# Shaping an antibody against a protein adenylyltransferase

A lysine near the end of a helix stands out on this face of a protein adenylyltransferase, placing a positive charge beside a patch of alanine, isoleucine and leucine. Our binder is an antibody Fv, with heavy (HC) and light (LC) chains each numbered sequentially. All structures and outcomes here are predictions from a model, untested at the bench.

Target sequence: MESKEEIICALKQQMPYLHQKYGVDKLALFGSFAKGNASRESDVDLVVEFNKTPGLRFMELAQHIEKTLGKKVDLLTPEGVRHIRVPKSRENIKKQMQYV

Starting antibody: VH: EVQLVESGGGLVQPGGSLRLSCAASGFTISDSTMHWVRQAPGKGLEWVASIDVGDGDTYYADSVKGRFTISADTSKNTAYLQMNSLRAEDTAVYYCAREDPDPIPTPTIGYWGQGTLVTVSS VL: DIQMTQSPSSLSASVGDRVTITCRASQSVFNYLAWYQQKPGKAPKLLIYSADDLQSGVPSRFSGSRSGTDFTLTISSLQPEDFATYYCQQSFRTPWTFGEGTKVEIK

Backbone model:
């Protein structure tokens, strides 16, 4: 339904707000949307880097993005990526990442 | 209580100018995005212009670009629409509107004035 | 520009009927869609924001839904006070655009 380009466009539009409210520094798309093989049921997979630790606002951030896109969002930090136990999955995420 | 009161509408000849005012109360416009939306008699709604008062960014419908200017004066808590080179097709009720603040995540207009009529006729 | 195609342009229904109004965006607007009600001589009133969220103070008989670029406003049991014109509006990209409106008349 929505393309990679459309999702990146929507996220770019939000970046000033996400920076101001949630301390988002960088946001990157990975997974099926970044690879161009998403289905209508696919999650939007994101890696987020913060200027400051978000605390409880991490959940609010995910909910905000979900509401604006109307899609489920799987939100990881670089620390979360490092703790993925399957090494090939970690490397695939790094190769797939497309910064917003 | 949020209130928006438009003024400055009236009858004007084609090619003329008019300035609309939108006096806001119950909130501070400095943190708001303000809009003008118009409705020609018997017709639908048409977005005209927006201003993000905090950073001064403005946006216009193609039909009014170059002729209309949206602005705000935070010391008076008032938004304005300067309308120049008016045409018959600009005849409409003009609504001032405030974009809803947090926590609404998509831009949405929850607050409208009652409108002011602009008639452009020779 | 994103075109919002709204249908029907008008309808008549009886009190108690289920009424459905549709709006199609010419391209994806994600959930950046609102529904407004307007009564004659009055300013529009927000009913639904973010495609399917009900504005505070709006009766629960109103609901919104999205399927791709197709959006629906539903009134589950039409009341006499629901006689009005309804508009959808996208706010994803300037110029913001409204549907052409649907006039709902009570039989």
């Amino acid at each position: 339904m929505e393309s990679k380009e459309e999702i990146i466009c929507a996220l770019k539009q939000q970046m000033p707000y996400l920076h101001q409210k949630y301390g988002v520094d960088k946001l990157a798309l990975f997974g099926s949307f970044a690879k161009g093989n998403a289905s209508r049921e696919s999650d939007v997979d994101l890696v987020v880097e913060f200027n400051k630790t978000p605390g409880l606002r991490f959940m609010e951030l995910a909910q905000h993005i979900e509401k604006t896109l109307g899609k489920k969002v799987d939100l990881l930090t670089p620390e979360g990526v490092r703790h993925i136990r399957v090494p090939k999955s970690r490397e695939n995420i790094k190769k797939q990442m497309q910064y917003v | 209580e949020v209130q928006l009161v438009e003024s400055g509408g009236g009858l004007v000849q084609p090619g003329g100018s008019l300035r609309l005012s939108c006096a806001a109360s119950g909130f501070t416009i400095s943190d708001s995005t303000m809009h003008w939306v118009r409705q020609a008699p018997g017709k639908g709604l048409e977005w005209v212009a927006s201003i993000d008062v905090g950073d001064g960014d403005t946006y216009y419908a193609d039909s009014v670009k170059g002729r209309f200017t949206i602005s705000a004066d935070t010391s008076k808590n008032t938004a304005y629409l300067q309308m120049n080179s008016l045409r018959a097709e600009d005849t409409a009720v003009y609504y001032c509107a405030r974009e809803d603040p947090d926590p609404i995540p998509t831009p949405t207009i929850g607050y409208w004035g009652q409108g002011t009529l602009v008639t452009v006729s020779s | 520009d994103i075109q919002m195609t709204q249908s029907p342009s008008s309808l008549s229904a009886s009190v108690g009927d289920r009424v459905t109004i549709t709006c199609r965006a010419s391209q994806s607007v994600f959930n950046y869609l609102a529904w407004y009600q307007q009564k004659p001589g009055k300013a529009p009133k927000l009913l639904i924001y973010s495609a399917d969220d009900l504005q505070s103070g709006v009766p629960s008989r109103f609901s919104g839904s999205r399927s791709g670029t197709d959006f629906t406003l539903t009134i589950s049991s039409l009341q006499p006070e629901d006689f009005a014109t309804y508009y959808c509006q996208q706010s994803f990209r300037t110029p913001w655009t409204f549907g052409e409106g649907t006039k709902v008349e009570i039989k």

Residues marked HC or LC belong to the antibody, and all others to the target. Each trial alters the parent sequence, the best design so far, and is compared with it.

## Trial 1

HC Asp55 to Ser changes a CDR-H2 residue with no steady target contact, while LC Asp52 to Asn changes a CDR-L2 residue salt-bridged to Lys67. The pair is favored by the calculation and becomes the parent sequence.

LC Asn52 hydrogen-bonds to Lys67, and LC Asp53 now packs against that lysine while keeping its salt bridge. One carboxylate may suffice here, although neither change is tested alone.

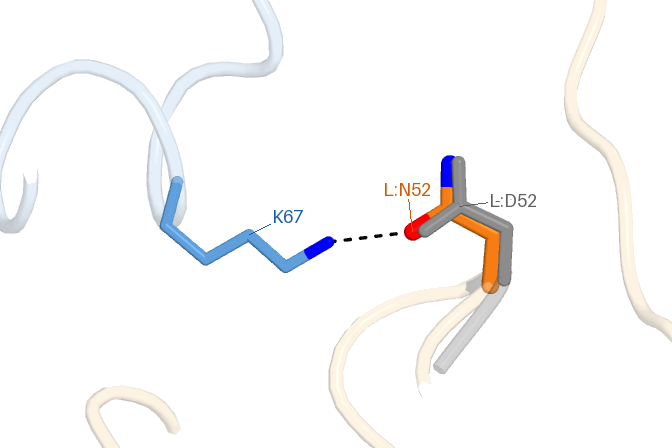
LC Asp52 to Asn beside Lys67, with the old side chain gray, the new one orange and target residues blue. These views use one predicted model apiece and draw its polar contacts as dashes; the text follows the consensus of the predictions, so the two can differ.

## Trial 2

Next come LC Phe30 to Tyr and LC Tyr32 to Ile, both in CDR-L1. The phenylalanine lies against Glu2, Glu6, Ile7, Ala10 and Leu69, and the tyrosine against Thr68. A large reduction in affinity is expected, so the parent sequence stays.

No reliable binding pose emerges. The added hydroxyl may suit the nonpolar patch poorly, or isoleucine may be an inadequate substitute for a ring.

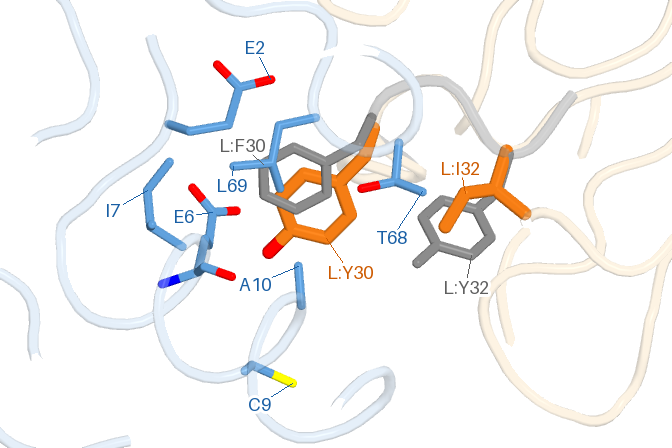
LC Phe30 to Tyr and LC Tyr32 to Ile, overlaid on the parent pose near Ile7, Ala10, Thr68 and Leu69.

## Trial 3

LC Phe30 to Arg alters only the ring resting on Ile7, Ala10 and Leu69. The calculation strongly disfavors it.

The model cannot place the antibody with confidence. Despite the nearby Glu2 and Glu6, this spot probably needs hydrophobic coverage more than a complementary charge.

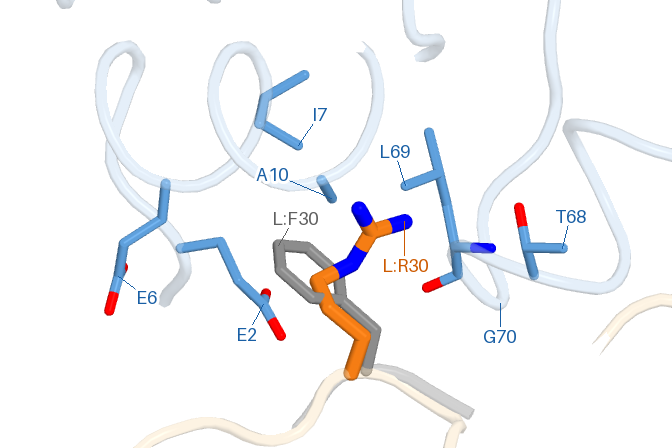
LC Phe30 to Arg, overlaid on the parent pose among Glu2, Glu6, Ile7, Ala10 and Leu69.

## Trial 4

This trial combines HC Pro105 to Met, HC Thr106 to Asn, LC Asn31 to Gln and LC Asp53 to Ile. In CDR-H3, the proline touches His64 and Lys67, and the threonine touches Thr68. LC Asn31 hydrogen-bonds to the backbone of Lys67 and Thr68, and LC Asp53 pairs with the lysine's charge. The set is expected to reduce affinity sharply and is dropped.

The pose becomes uncertain. Removing the remaining salt bridge to Lys67 is one plausible cause among several.

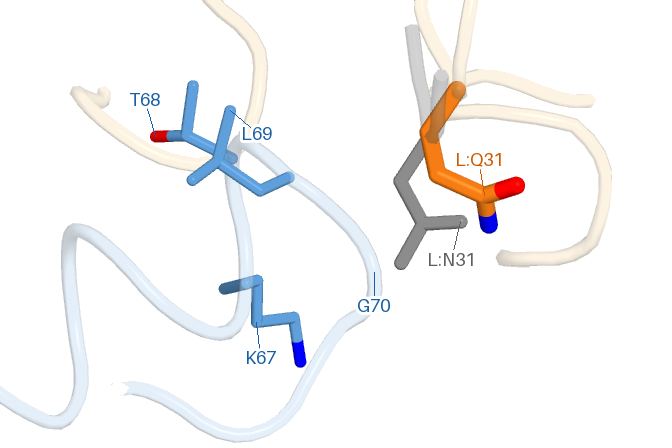
LC Asn31 to Gln beside Lys67, Thr68, Leu69 and Gly70.

## Trial 5

HC Ser55 to Val and HC Asp102 to Glu accompany LC Phe30 to Leu and LC Asn52 to Ser. HC Ser55 has no steady partner, HC Asp102 engages Tyr17 and Lys21, LC Phe30 covers the nonpolar patch, and LC Asn52 bonds to Lys67. Together they are heavily disfavored by the calculation.

No dependable complex results. Leucine may fill the patch less well than a flat ring, but the other changes could also be responsible.

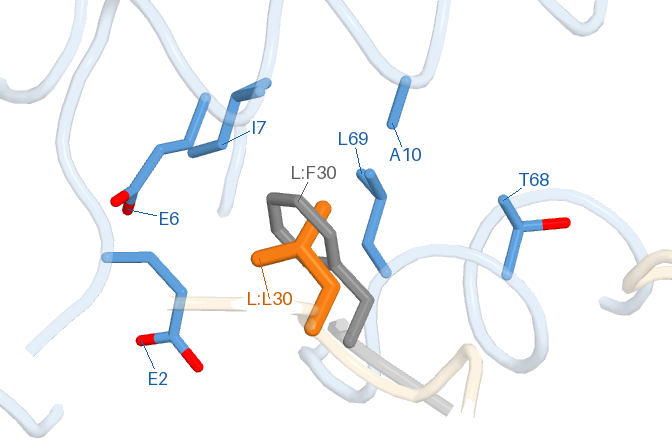
LC Phe30 to Leu near Ile7, Ala10 and Leu69.

## Trial 6

HC Pro105 to Tyr replaces the contact with His64 and Lys67, and LC Ser28 to His replaces a hydrogen-bond partner of Glu2. Expected affinity falls steeply, leaving the parent sequence in place.

The model settles on no convincing arrangement. Both replacements are bulkier, and losing proline may also loosen CDR-H3.

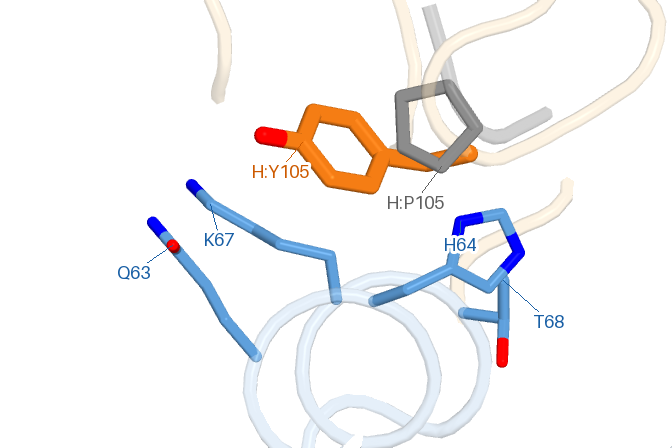
HC Pro105 to Tyr near Gln63, His64, Lys67 and Thr68.

## Trial 7

In CDR-L3, LC Phe92 packs against Ala10 and Gln13 and hydrogen-bonds to Gln13 through its backbone. LC Phe92 to Leu is disfavored by the calculation and is not kept.

Leucine retains only the Ala10 contact. LC Tyr32 gains a hydrogen bond to Gln14, while LC Asp53 stops packing on Lys67. The ring's shape probably helps seat this loop against the helix.

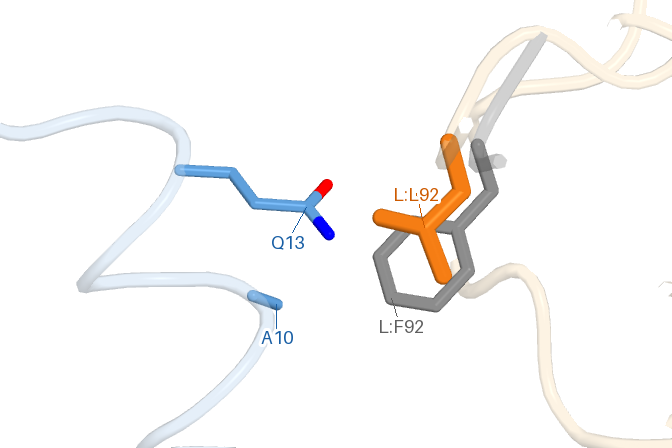
LC Phe92 to Leu beside Ala10 and Gln13.

## Trial 8

HC Pro107 to Lys, LC Val29 to Thr, LC Tyr32 to Phe and LC Leu33 to Phe enter together. Only LC Tyr32 has a steady contact, with Thr68. The combination is expected to enhance affinity, and all four changes are carried forward.

LC Phe32 spans Ala10, Gln13 and Thr68, while HC Lys107 just grazes Gln13. HC Pro105 trades Lys67 for Gln14, and the backbone of HC Pro103 replaces HC Asp102 as the partner of Tyr17. LC Thr29 and LC Phe33 make no steady target contact but may reshape their loop. No single change can take the credit.

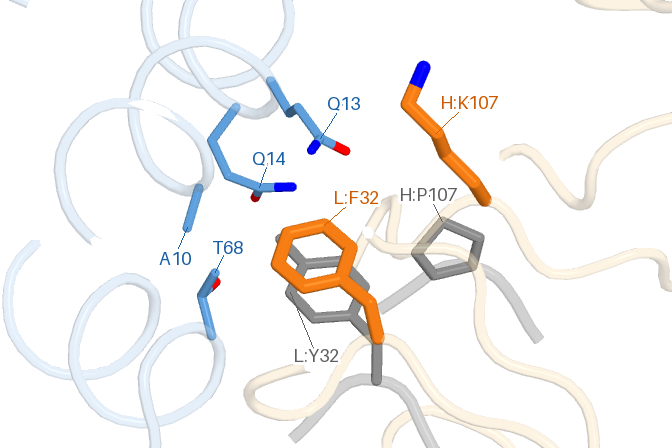
LC Tyr32 to Phe and HC Pro107 to Lys, with Ala10, Gln13, Gln14 and Thr68.

## Trial 9

LC Asn52 to Gln lengthens a hydrogen-bond partner of Lys67, and LC Arg93 to Tyr replaces a residue that only brushes Glu6 and Cys9. The calculation disfavors this pair by a wide margin.

LC Tyr93 packs on Cys9 and HC Pro105 reaches Thr68, but LC Gln52 loses Lys67 and HC Pro103 loses Tyr17. The longer amide may be misplaced for the lysine, though its effect is not isolated.

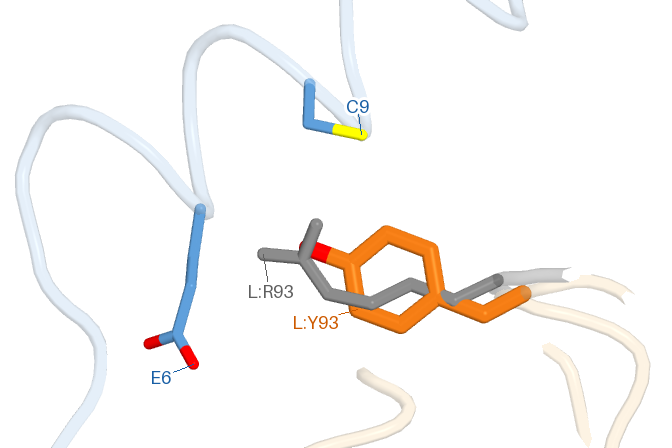
LC Arg93 to Tyr beside Glu6 and Cys9.

## Trial 10

LC Ser28 to Lys puts a positive charge where serine touches and hydrogen-bonds to Glu2. It is expected to reduce affinity, and serine stays.

The lysine lies against Glu2 and Glu6 without forming a salt bridge, and the hydrogen bond disappears. LC Asn31 also loses its bond to Lys67, and LC Phe32 cedes its Thr68 packing to LC Asn31. The longer side chain seems to displace the loop.

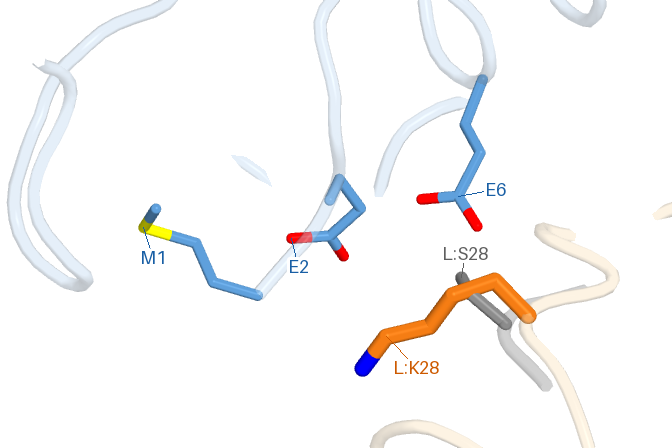
LC Ser28 to Lys near Met1, Glu2 and Glu6.

## Trial 11

LC Phe32 to Tyr returns a hydroxyl to the ring lying across Ala10, Gln13 and Thr68. Favored by the calculation, this variant becomes the parent sequence.

Tyrosine keeps that packing and adds hydrogen bonds to Gln14 and the backbone of Ala10, which probably explain the gain. This suggests that trial 8 owed its advantage to the changes at other positions.

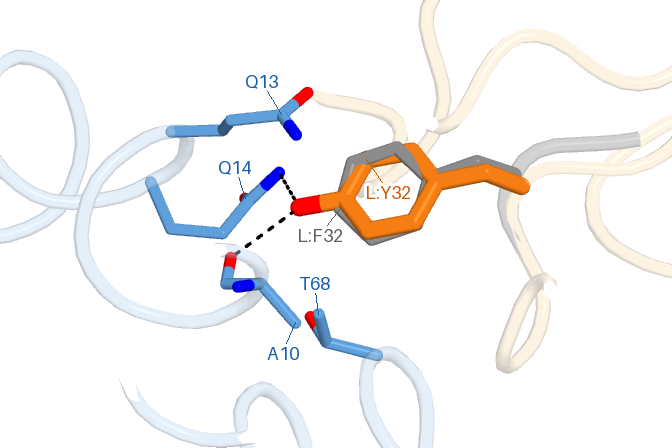
LC Phe32 to Tyr among Ala10, Gln13, Gln14 and Thr68.

## Trial 12

The changes are LC Phe30 to Trp, LC Asn31 to Gly, LC Tyr32 to Trp and LC Arg93 to Ile. The first three residues engage the nonpolar patch, the Lys67–Thr68 backbone and the Ala10–Gln14 stretch, respectively, while the arginine skims Glu6 and Cys9. Affinity is expected to drop greatly, and the variant is discarded.

No trustworthy pose is found. The tryptophans may crowd the interface while glycine removes an anchoring amide.

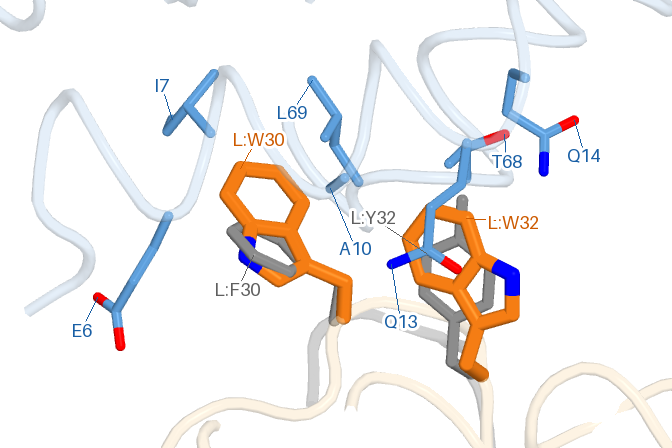
LC Phe30 to Trp and LC Tyr32 to Trp, overlaid on the parent pose near Ile7, Ala10, Gln14 and Thr68.

## Trial 13

HC Thr106 to Gln and LC Gln27 to Lys alter a residue now without steady contact and one that grazes Glu6. The calculation has no clear preference, so the parent sequence is retained.

HC Gln106 lightly touches Gln14 and Tyr17, and LC Lys27 finds no lasting partner. Both positions appear peripheral.

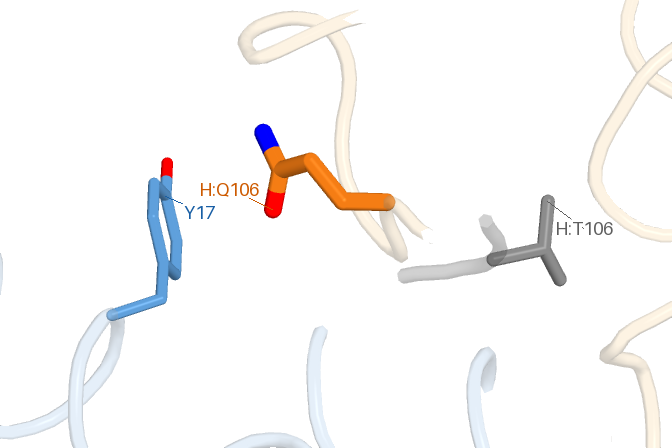
HC Thr106 to Gln near Tyr17.

## Trial 14

HC Pro103 to Val and LC Arg93 to Leu replace faint contacts, the former with Tyr17 and His64, the latter with Glu6 and Cys9. Expected affinity is essentially unchanged, and neither change is adopted.

The valine has no steady contact, and the leucine brushes Cys9. HC Thr106 takes over bonding to Gln14 from HC Pro105, while LC Ser50 and LC Arg66 lose hydrogen bonds to Lys67 and Leu69. Gains and losses may cancel.

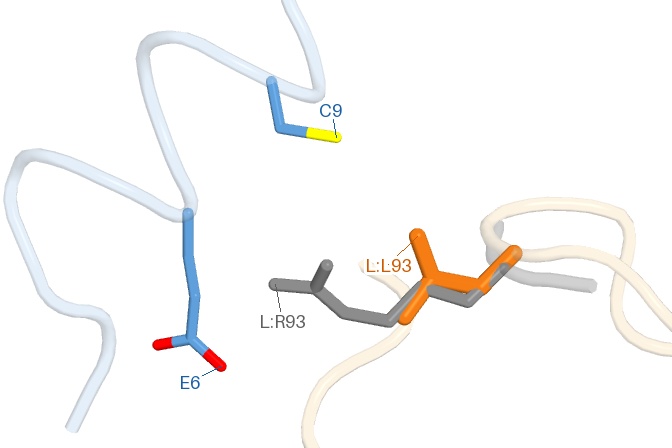
LC Arg93 to Leu beside Glu6 and Cys9.

## Trial 15

LC Phe30 to Arg is paired with LC Phe92 to Ala. The first ring covers the Ile7 patch, and the second now rests on Glu6, Cys9 and Ala10. This variant is strongly disfavored by the calculation.

Its placement is unresolved, as with the arginine alone in trial 3, so the alanine's contribution cannot be judged.

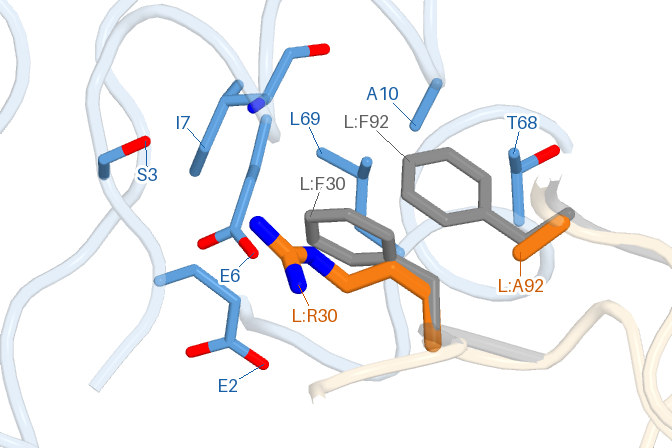
LC Phe30 to Arg and LC Phe92 to Ala, overlaid on the parent pose near Glu6, Ile7, Ala10 and Leu69.

## Trial 16

HC Pro103 to His joins LC Ser28 to Arg, LC Tyr32 to Phe and LC Phe92 to Asn. The old residues, in order, graze Tyr17 and His64, bond to Glu2, bond to Ala10 and Gln14, and pack from Glu6 to Ala10. The set is expected to reduce affinity substantially and is rejected.

LC Arg28 forms salt bridges with Glu2 and Glu6, but framework residue LC Arg66 loses its own to Glu2. LC Phe32 lacks the hydroxyl's bonds, LC Asn92 keeps only the backbone bond to Gln13, and HC His103 has no steady partner. The new charge pairs apparently cannot offset these losses.

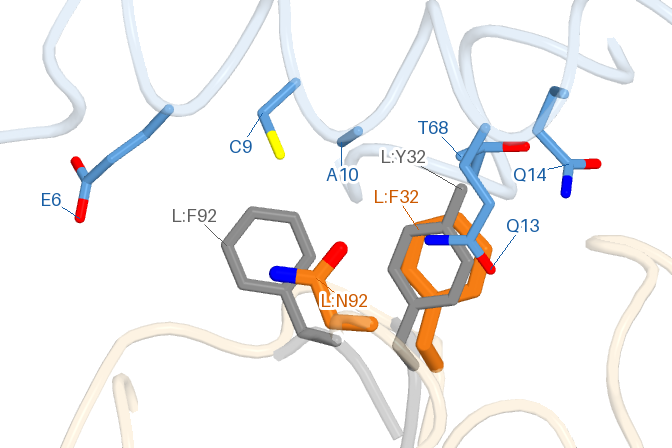
LC Tyr32 to Phe and LC Phe92 to Asn, with Glu6, Cys9, Ala10, Gln13, Gln14 and Thr68.

## Trial 17

Here HC Pro105 to Leu comes with LC Ser28 to Leu, LC Tyr32 to Asn and LC Phe92 to Tyr. The proline contacts Gln14 and His64, the serine contacts Glu2, and both rings meet the helix around Ala10. The calculation strongly disfavors the combination.

The model offers no credible pose. Lost ring packing at LC 32 and lost hydrogen bonding at LC 28 are possible causes that cannot be separated.

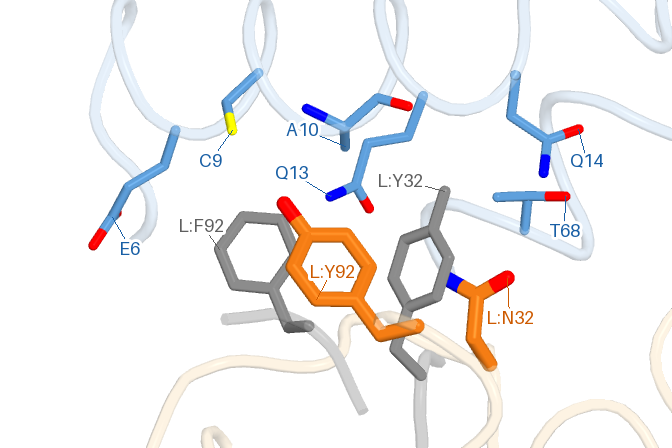
LC Phe92 to Tyr and LC Tyr32 to Asn near Cys9, Ala10, Gln13, Gln14 and Thr68.

## The resulting design

The best design comes from trial 11. It has a confidently modelled interface and is strongly favored over the start by the calculation. It carries HC Asp55 to Ser, HC Pro107 to Lys, LC Val29 to Thr, LC Leu33 to Phe and LC Asp52 to Asn.

Final antibody: VH: EVQLVESGGGLVQPGGSLRLSCAASGFTISDSTMHWVRQAPGKGLEWVASIDVGSGDTYYADSVKGRFTISADTSKNTAYLQMNSLRAEDTAVYYCAREDPDPIPTKTIGYWGQGTLVTVSS VL: DIQMTQSPSSLSASVGDRVTITCRASQSTFNYFAWYQQKPGKAPKLLIYSANDLQSGVPSRFSGSRSGTDFTLTISSLQPEDFATYYCQQSFRTPWTFGEGTKVEIK

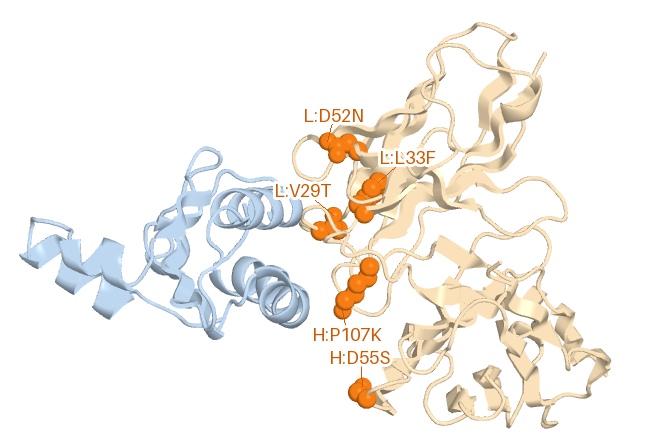
The whole final complex, with the target pale blue, the antibody pale orange and side chains differing from the start as orange spheres.

## What this target wants

The predictions favor an interface carried mainly by the light chain: phenylalanine at LC 30 over Ile7, Ala10 and Leu69, phenylalanine at LC 92 against Cys9 and Ala10, and tyrosine at LC 32, whose hydroxyl reaches Gln14 and the Ala10 backbone. Single changes support each choice.

Around these rings, the favored design uses short polar side chains. LC Ser28 meets Glu2 alongside LC Arg66, LC Asn31 holds the Lys67–Thr68 backbone, and LC Asn52 and LC Asp53 offer Lys67 an amide and a carboxylate. HC Pro105 rests on His64. Except for the serine, evidence for these residues comes only from modelled contacts and combined changes.

The predictions argue against long, positively charged side chains at LC 28 or LC 30, however inviting the nearby glutamates look, and against giving up the ring at LC 92 or the hydroxyl at LC 32. Peripheral positions such as HC 106 and LC 27 appear to allow more freedom.